Client: The target is the bacterial long-chain-fatty-acid--CoA ligase FadD13: MIISGGENVYSAEVESAISLMPGVAEVAVIGIPDSQWGECVHAIVVPRPGANLTVEAVIEHCATQIAGYKCPRTVEFRDTPLPQSGPGKVLKRQLREPFWRTHSAVSRSGSSSSG

The starting minibinder is: QDFADLDVDEDFYYETRERYEYARRIYREKRRRGKLTRQNRRYYYFMRRMYRAVRRIYRAKLAQ

Consultant: All structures and binding effects here are computed, and none has been tested experimentally.

Client: Does R19N leave the binder's affinity intact?

Consultant: No, predicted affinity drops sharply. R19, in binder helix 1, forms a salt bridge with target E39, hydrogen-bonds to the target's M1 backbone and rests against its W100. Short, neutral asparagine probably cannot do all that, and the variant cannot be placed reliably on the target.

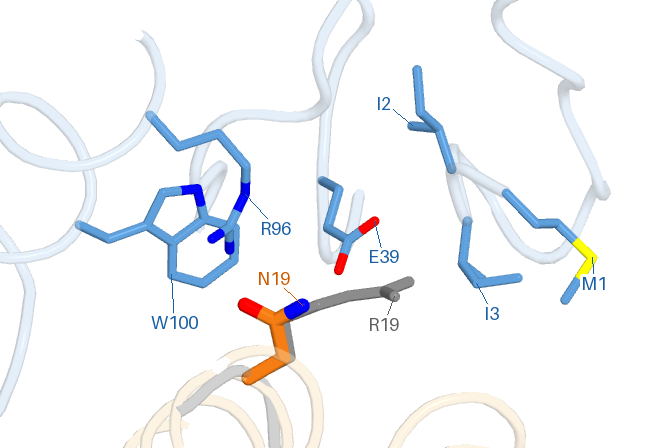
R19N overlaid on the earlier pose near target M1, E39 and W100, with the old side chain gray, the new one orange and target residues blue. These views use one predicted model apiece and draw its polar contacts as dashes; the text counts only contacts that most of the models share.

Client: I only have budget for variants that improve binding. Does Q39N qualify?

Consultant: It doesn't; predicted binding is about flat. Binder Q39, in helix 2, lies against target G5 and W37. The shorter asparagine only grazes them and Q36, so snug contact here seems dispensable.

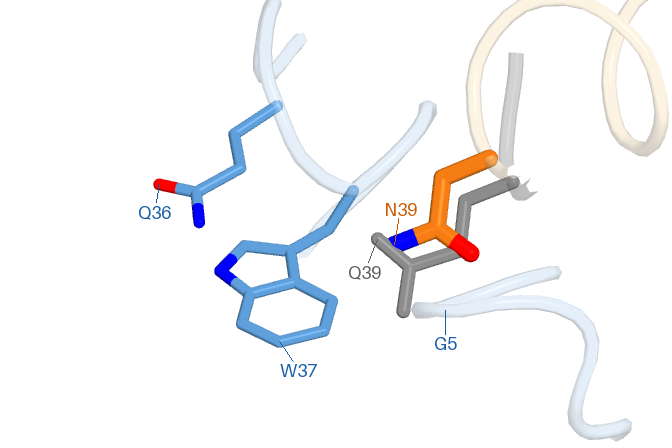
Q39N beside target G5, Q36 and W37.

Client: Is D11N worth pursuing?

Consultant: No, it is predicted to bind worse. D11, in binder helix 1, forms a salt bridge with target R93. Asparagine is similar in size but uncharged, and the binder's placement becomes uncertain, suggesting that the charge matters.

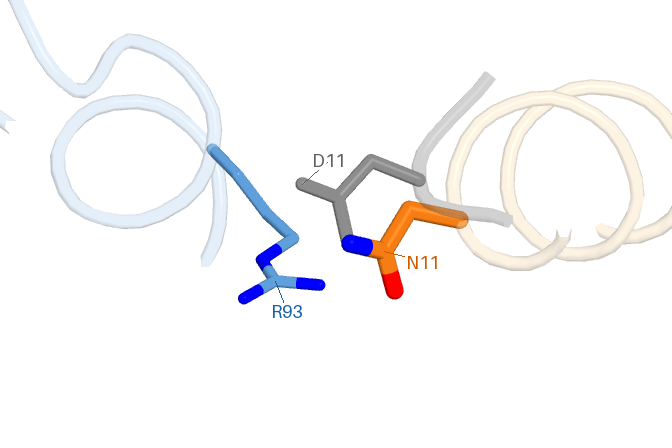
D11N beside target R93.

Client: Does the binder's Q39E swap preserve affinity?

Consultant: Yes, predicted affinity is essentially intact. Glutamate still leans on target W37, though no longer on G5, and its charge finds no partner. The starting design remains the baseline.

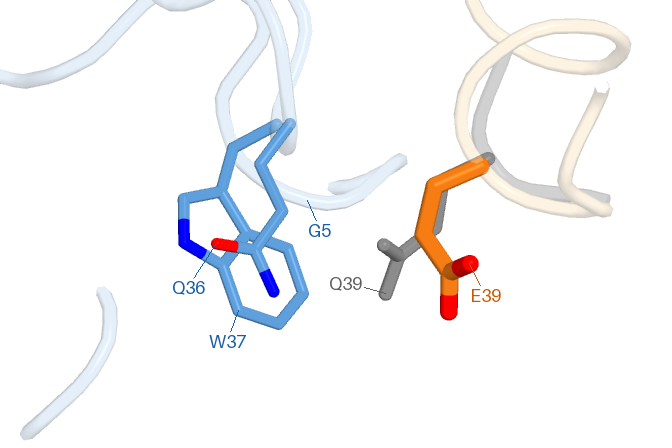
Q39E near target G5, Q36 and W37.

Client: Do E15D, I26L and Q39E together earn a place in my budget?

Consultant: They do; predicted binding goes up. In binder helix 1, E15 pairs only with target R96, whereas D15 forms salt bridges with both R93 and R96. L26 settles against target S35, which I26 only brushes. Binder E39 retains glutamine's contacts with target G5 and W37, while binder Y22 loses its hydrogen bond to the target's S35 backbone.

Q39E alone changes little, which points toward the other swaps, but neither is tested separately. All three enter the baseline.

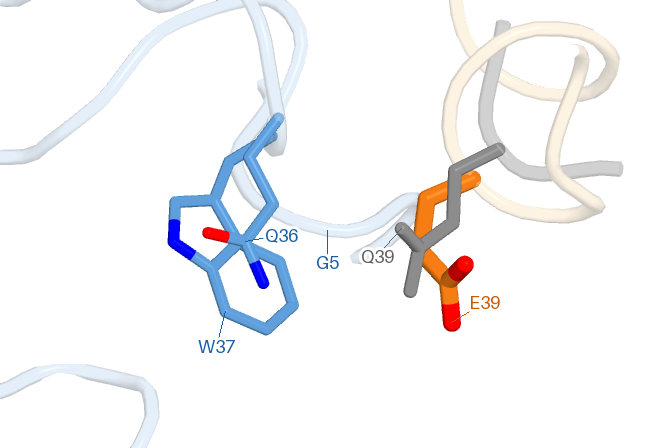
The Q39E swap in this candidate, with target G5, Q36 and W37.

Client: Is E18Y worth taking further?

Consultant: Not for binding, which is predicted to stay about the same. On binder helix 1, glutamate and tyrosine both touch target S104, so neither the charge nor the ring appears important.

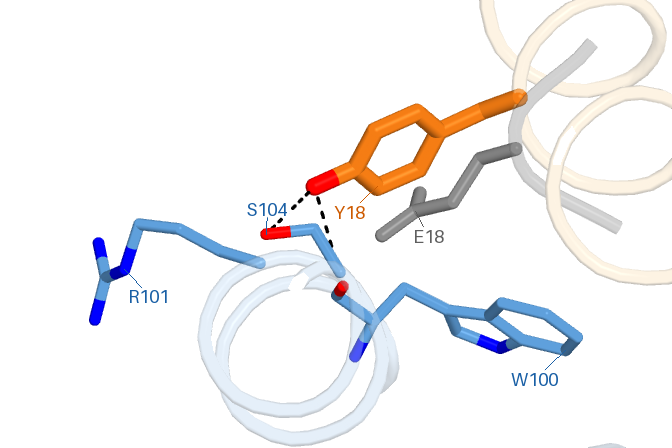
E18Y near target W100, R101 and S104.

Client: Does affinity hold with N40S?

Consultant: No, predicted affinity drops. N40, in binder helix 2, hydrogen-bonds to the backbone of target S35. Serine is probably too short, and makes no lasting contact. Binder R25 also loses its hydrogen bond to the target's H103 backbone.

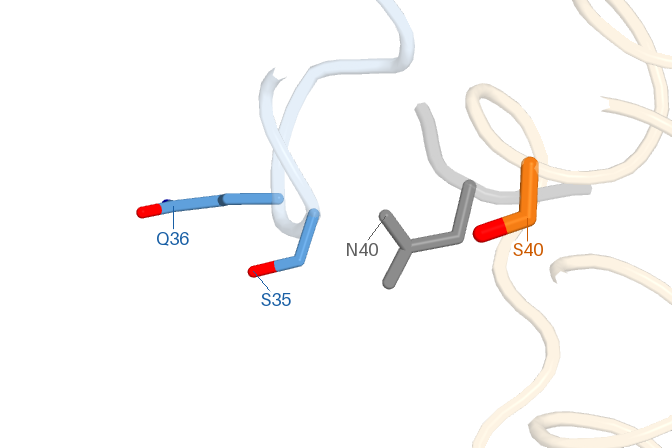
N40S beside target S35 and Q36.

Client: Does Y22L qualify as an improvement?

Consultant: It doesn't; predicted binding falls steeply. Y22, in binder helix 1, nestles against target P33, W100 and H103 and hydrogen-bonds to the D34 and G38 backbones. Leucine is hydrophobic but lacks both ring and hydroxyl, which may explain why no dependable binding arrangement emerges.

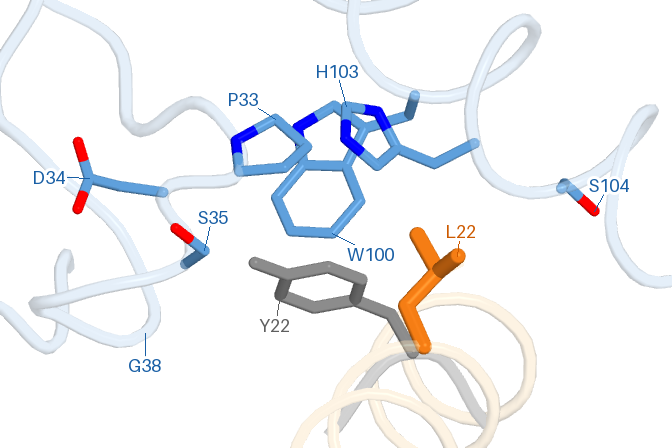
Y22L overlaid on the earlier pose, among target P33, D34, G38, W100 and H103.

Client: Is E18P worth pursuing?

Consultant: No, its modelled binding is weaker. Binder residue 18 gives up target S104 and only skims W100, while binder E39 loses target G5. Since tyrosine is tolerated here, proline's tendency to distort helices is the likely cause.

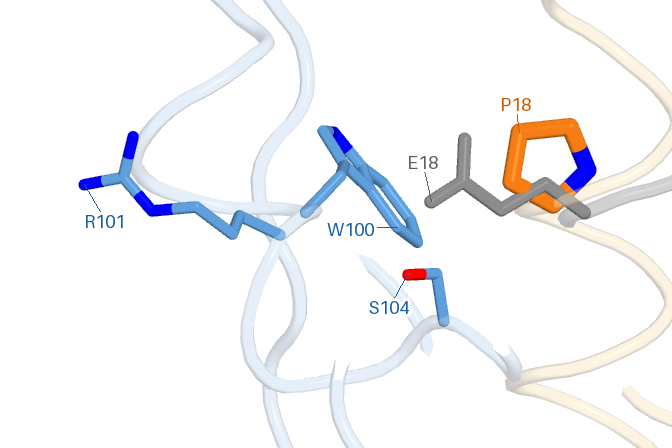
E18P near target W100, R101 and S104.

Client: Does L26Q leave affinity intact?

Consultant: No, predicted affinity drops sharply. Binder L26 rests on target S35, but glutamine finds no consistent contact. Binder K30 gains a hydrogen bond to the S35 backbone, yet binder E18 loses target S104 and binder Y22 loses both backbone hydrogen bonds. A hydrophobic neighbor may help seat that tyrosine.

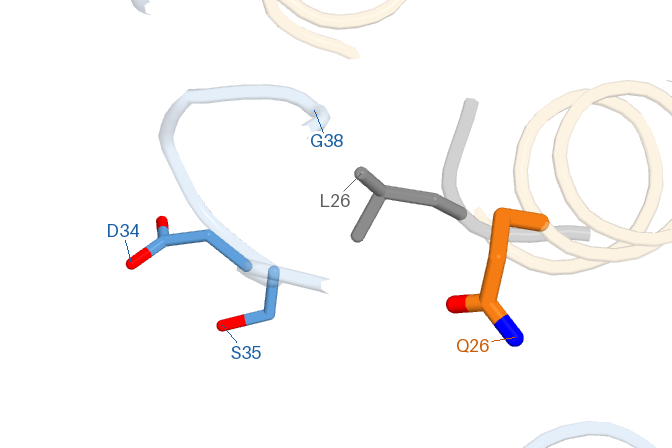
L26Q near target D34, S35 and G38.

Client: Should my budget go to the binder swaps E39D, R42D and Y43H together?

Consultant: No, predicted binding goes far down. All three sit in helix 2. D39 only grazes target G5, Q36 and W37. D42 loses arginine's contact and backbone hydrogen bond with target G6, and its salt bridge with E7, which aspartate might repel. H43 keeps target I3 and G38 but loses tyrosine's contact and hydrogen bond with target E39. Binder Y22 also loses its bond to target G38. No single swap can be blamed.

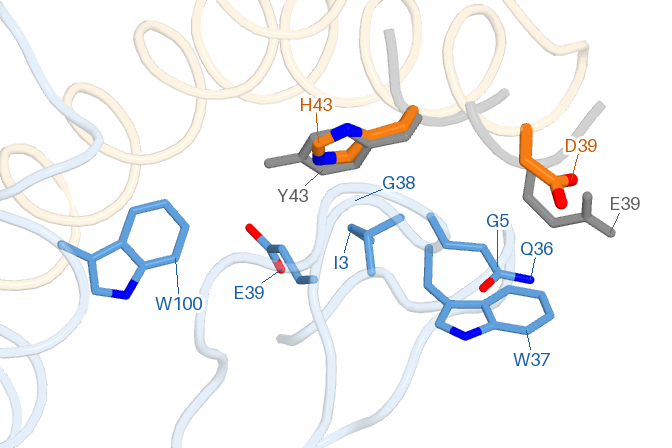
Binder Y43H and E39D near target I3, G5, W37, G38 and E39.

Client: Is K30N worth following up?

Consultant: No, it is expected to bind worse. Both side chains, on binder helix 1, only brush target S35. Binder E18 loses target S104, but the contacts don't clearly explain the decline.

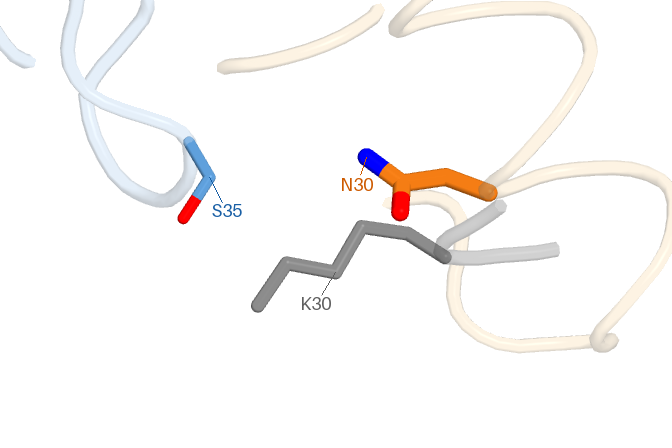
K30N beside target S35.

Client: Is affinity preserved with Y22N?

Consultant: No, predicted affinity falls a long way, and the binder's position is uncertain. Asparagine can form hydrogen bonds, but probably cannot reach target D34 and G38 or cover P33, W100 and H103. Given leucine's result, this site seems to need tyrosine's ring and polar tip together.

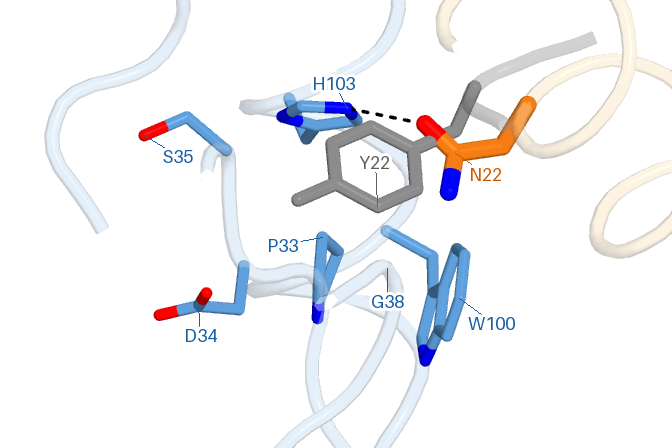
Y22N among target P33, D34, G38, W100 and H103.

Client: Does R42N qualify for my budget?

Consultant: It qualifies; predicted binding goes up. Asparagine gives up the hydrogen bond to target G6 and the salt bridge with E7, and only skims G5 and G6. Binder E18 loses target S104, while binder N40 gains a hydrogen bond to the target's Q36 backbone. A smaller neutral residue may let helix 2 settle better, though the contacts explain little. R42N joins the baseline.

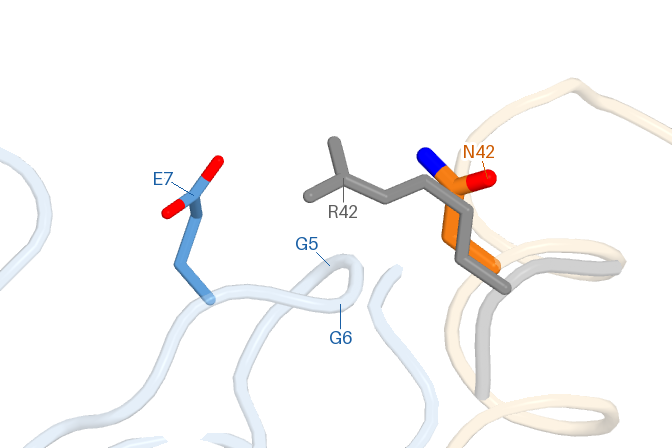
R42N beside target G5, G6 and E7.

Client: Is F46Q worth pursuing?

Consultant: Yes, it is predicted to bind better. F46, in binder helix 2, lies against target M1, I3 and N8. Glutamine keeps I3, touches G6 and hydrogen-bonds to N8, which phenylalanine's ring cannot do. Binder F3 and M50 gain contact with target M1 and I3 respectively, perhaps replacing the ring, although binder E39 loses target G5. F46Q is carried forward.

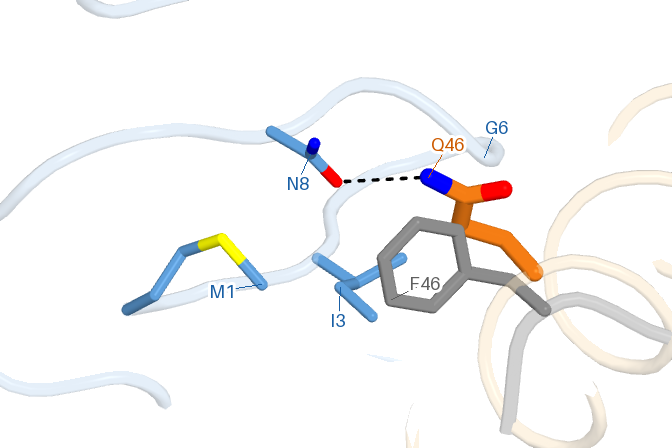
F46Q among target M1, I3, G6 and N8.

Client: Does M47N leave affinity intact?

Consultant: No, predicted affinity drops sharply. M47, in binder helix 2, presses against target I3, which the shorter, polar asparagine hardly reaches. Binder L26 and K30 also stop resting on target S35, though K30 gains a hydrogen bond to it. Hydrophobic cover for I3 appears important.

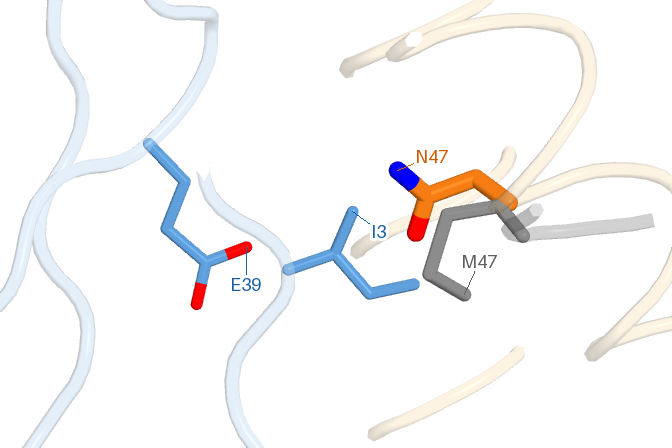
M47N near target I3 and E39.

Client: Would R19Y justify the spending?

Consultant: No, predicted binding goes far down. Tyrosine keeps contact with target W100 and hydrogen-bonds to R96, but loses the target E39 salt bridge and M1 backbone bond. Binder L26 also loses target S35. Together with R19N, this suggests that arginine's reach and positive charge both matter.

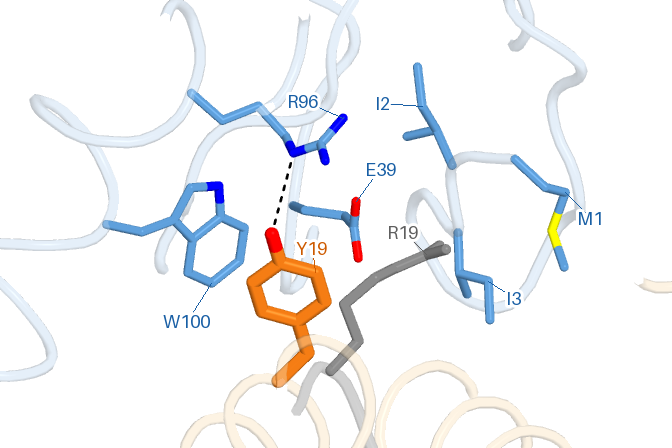
R19Y among target M1, E39, R96 and W100.

Client: Which candidate is best overall?

Consultant: The one carrying E15D, I26L, Q39E, R42N and F46Q. It is predicted to bind far better than the start, with a confidently modelled interface: QDFADLDVDEDFYYDTRERYEYARRLYREKRRRGKLTRENRNYYYQMRRMYRAVRRIYRAKLAQ

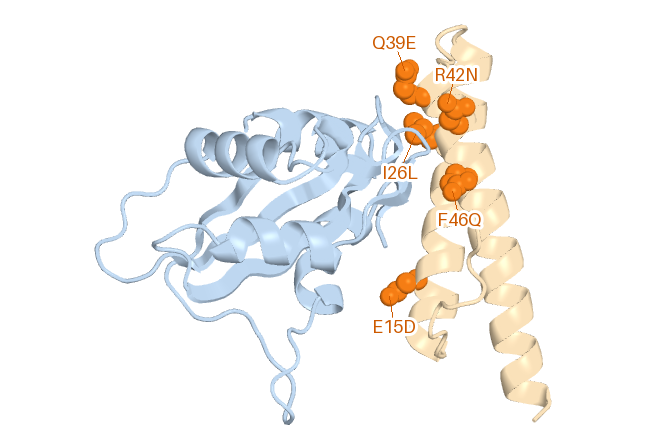
The final complex, with the target pale blue, the binder pale orange and side chains that differ from the start as orange spheres.

Client: What does this target want from a binder?

Consultant: On binder helix 1, the predictions favor acidic residues at 11 and 15 facing target R93 and R96, and arginine at 19 linking target M1, E39 and W100. They favor tyrosine at 22 against target P33, W100 and H103, a hydrophobic residue at 26 on target S35, and keeping lysine at 30.

On helix 2, they favor asparagine at 40 for the target's S35 and Q36 backbones, asparagine over arginine at 42, glutamine at 46 for target N8, and methionine at 47 on target I3. Binder Y43 hydrogen-bonds to target E39 and looks worth keeping, though it is never changed alone.

Binder positions 18 and 39 tolerate some variety. The predictions argue against proline at 18, neutralizing D11, shortening N40, replacing R19 or Y22, and placing polar amides at 26 or 47.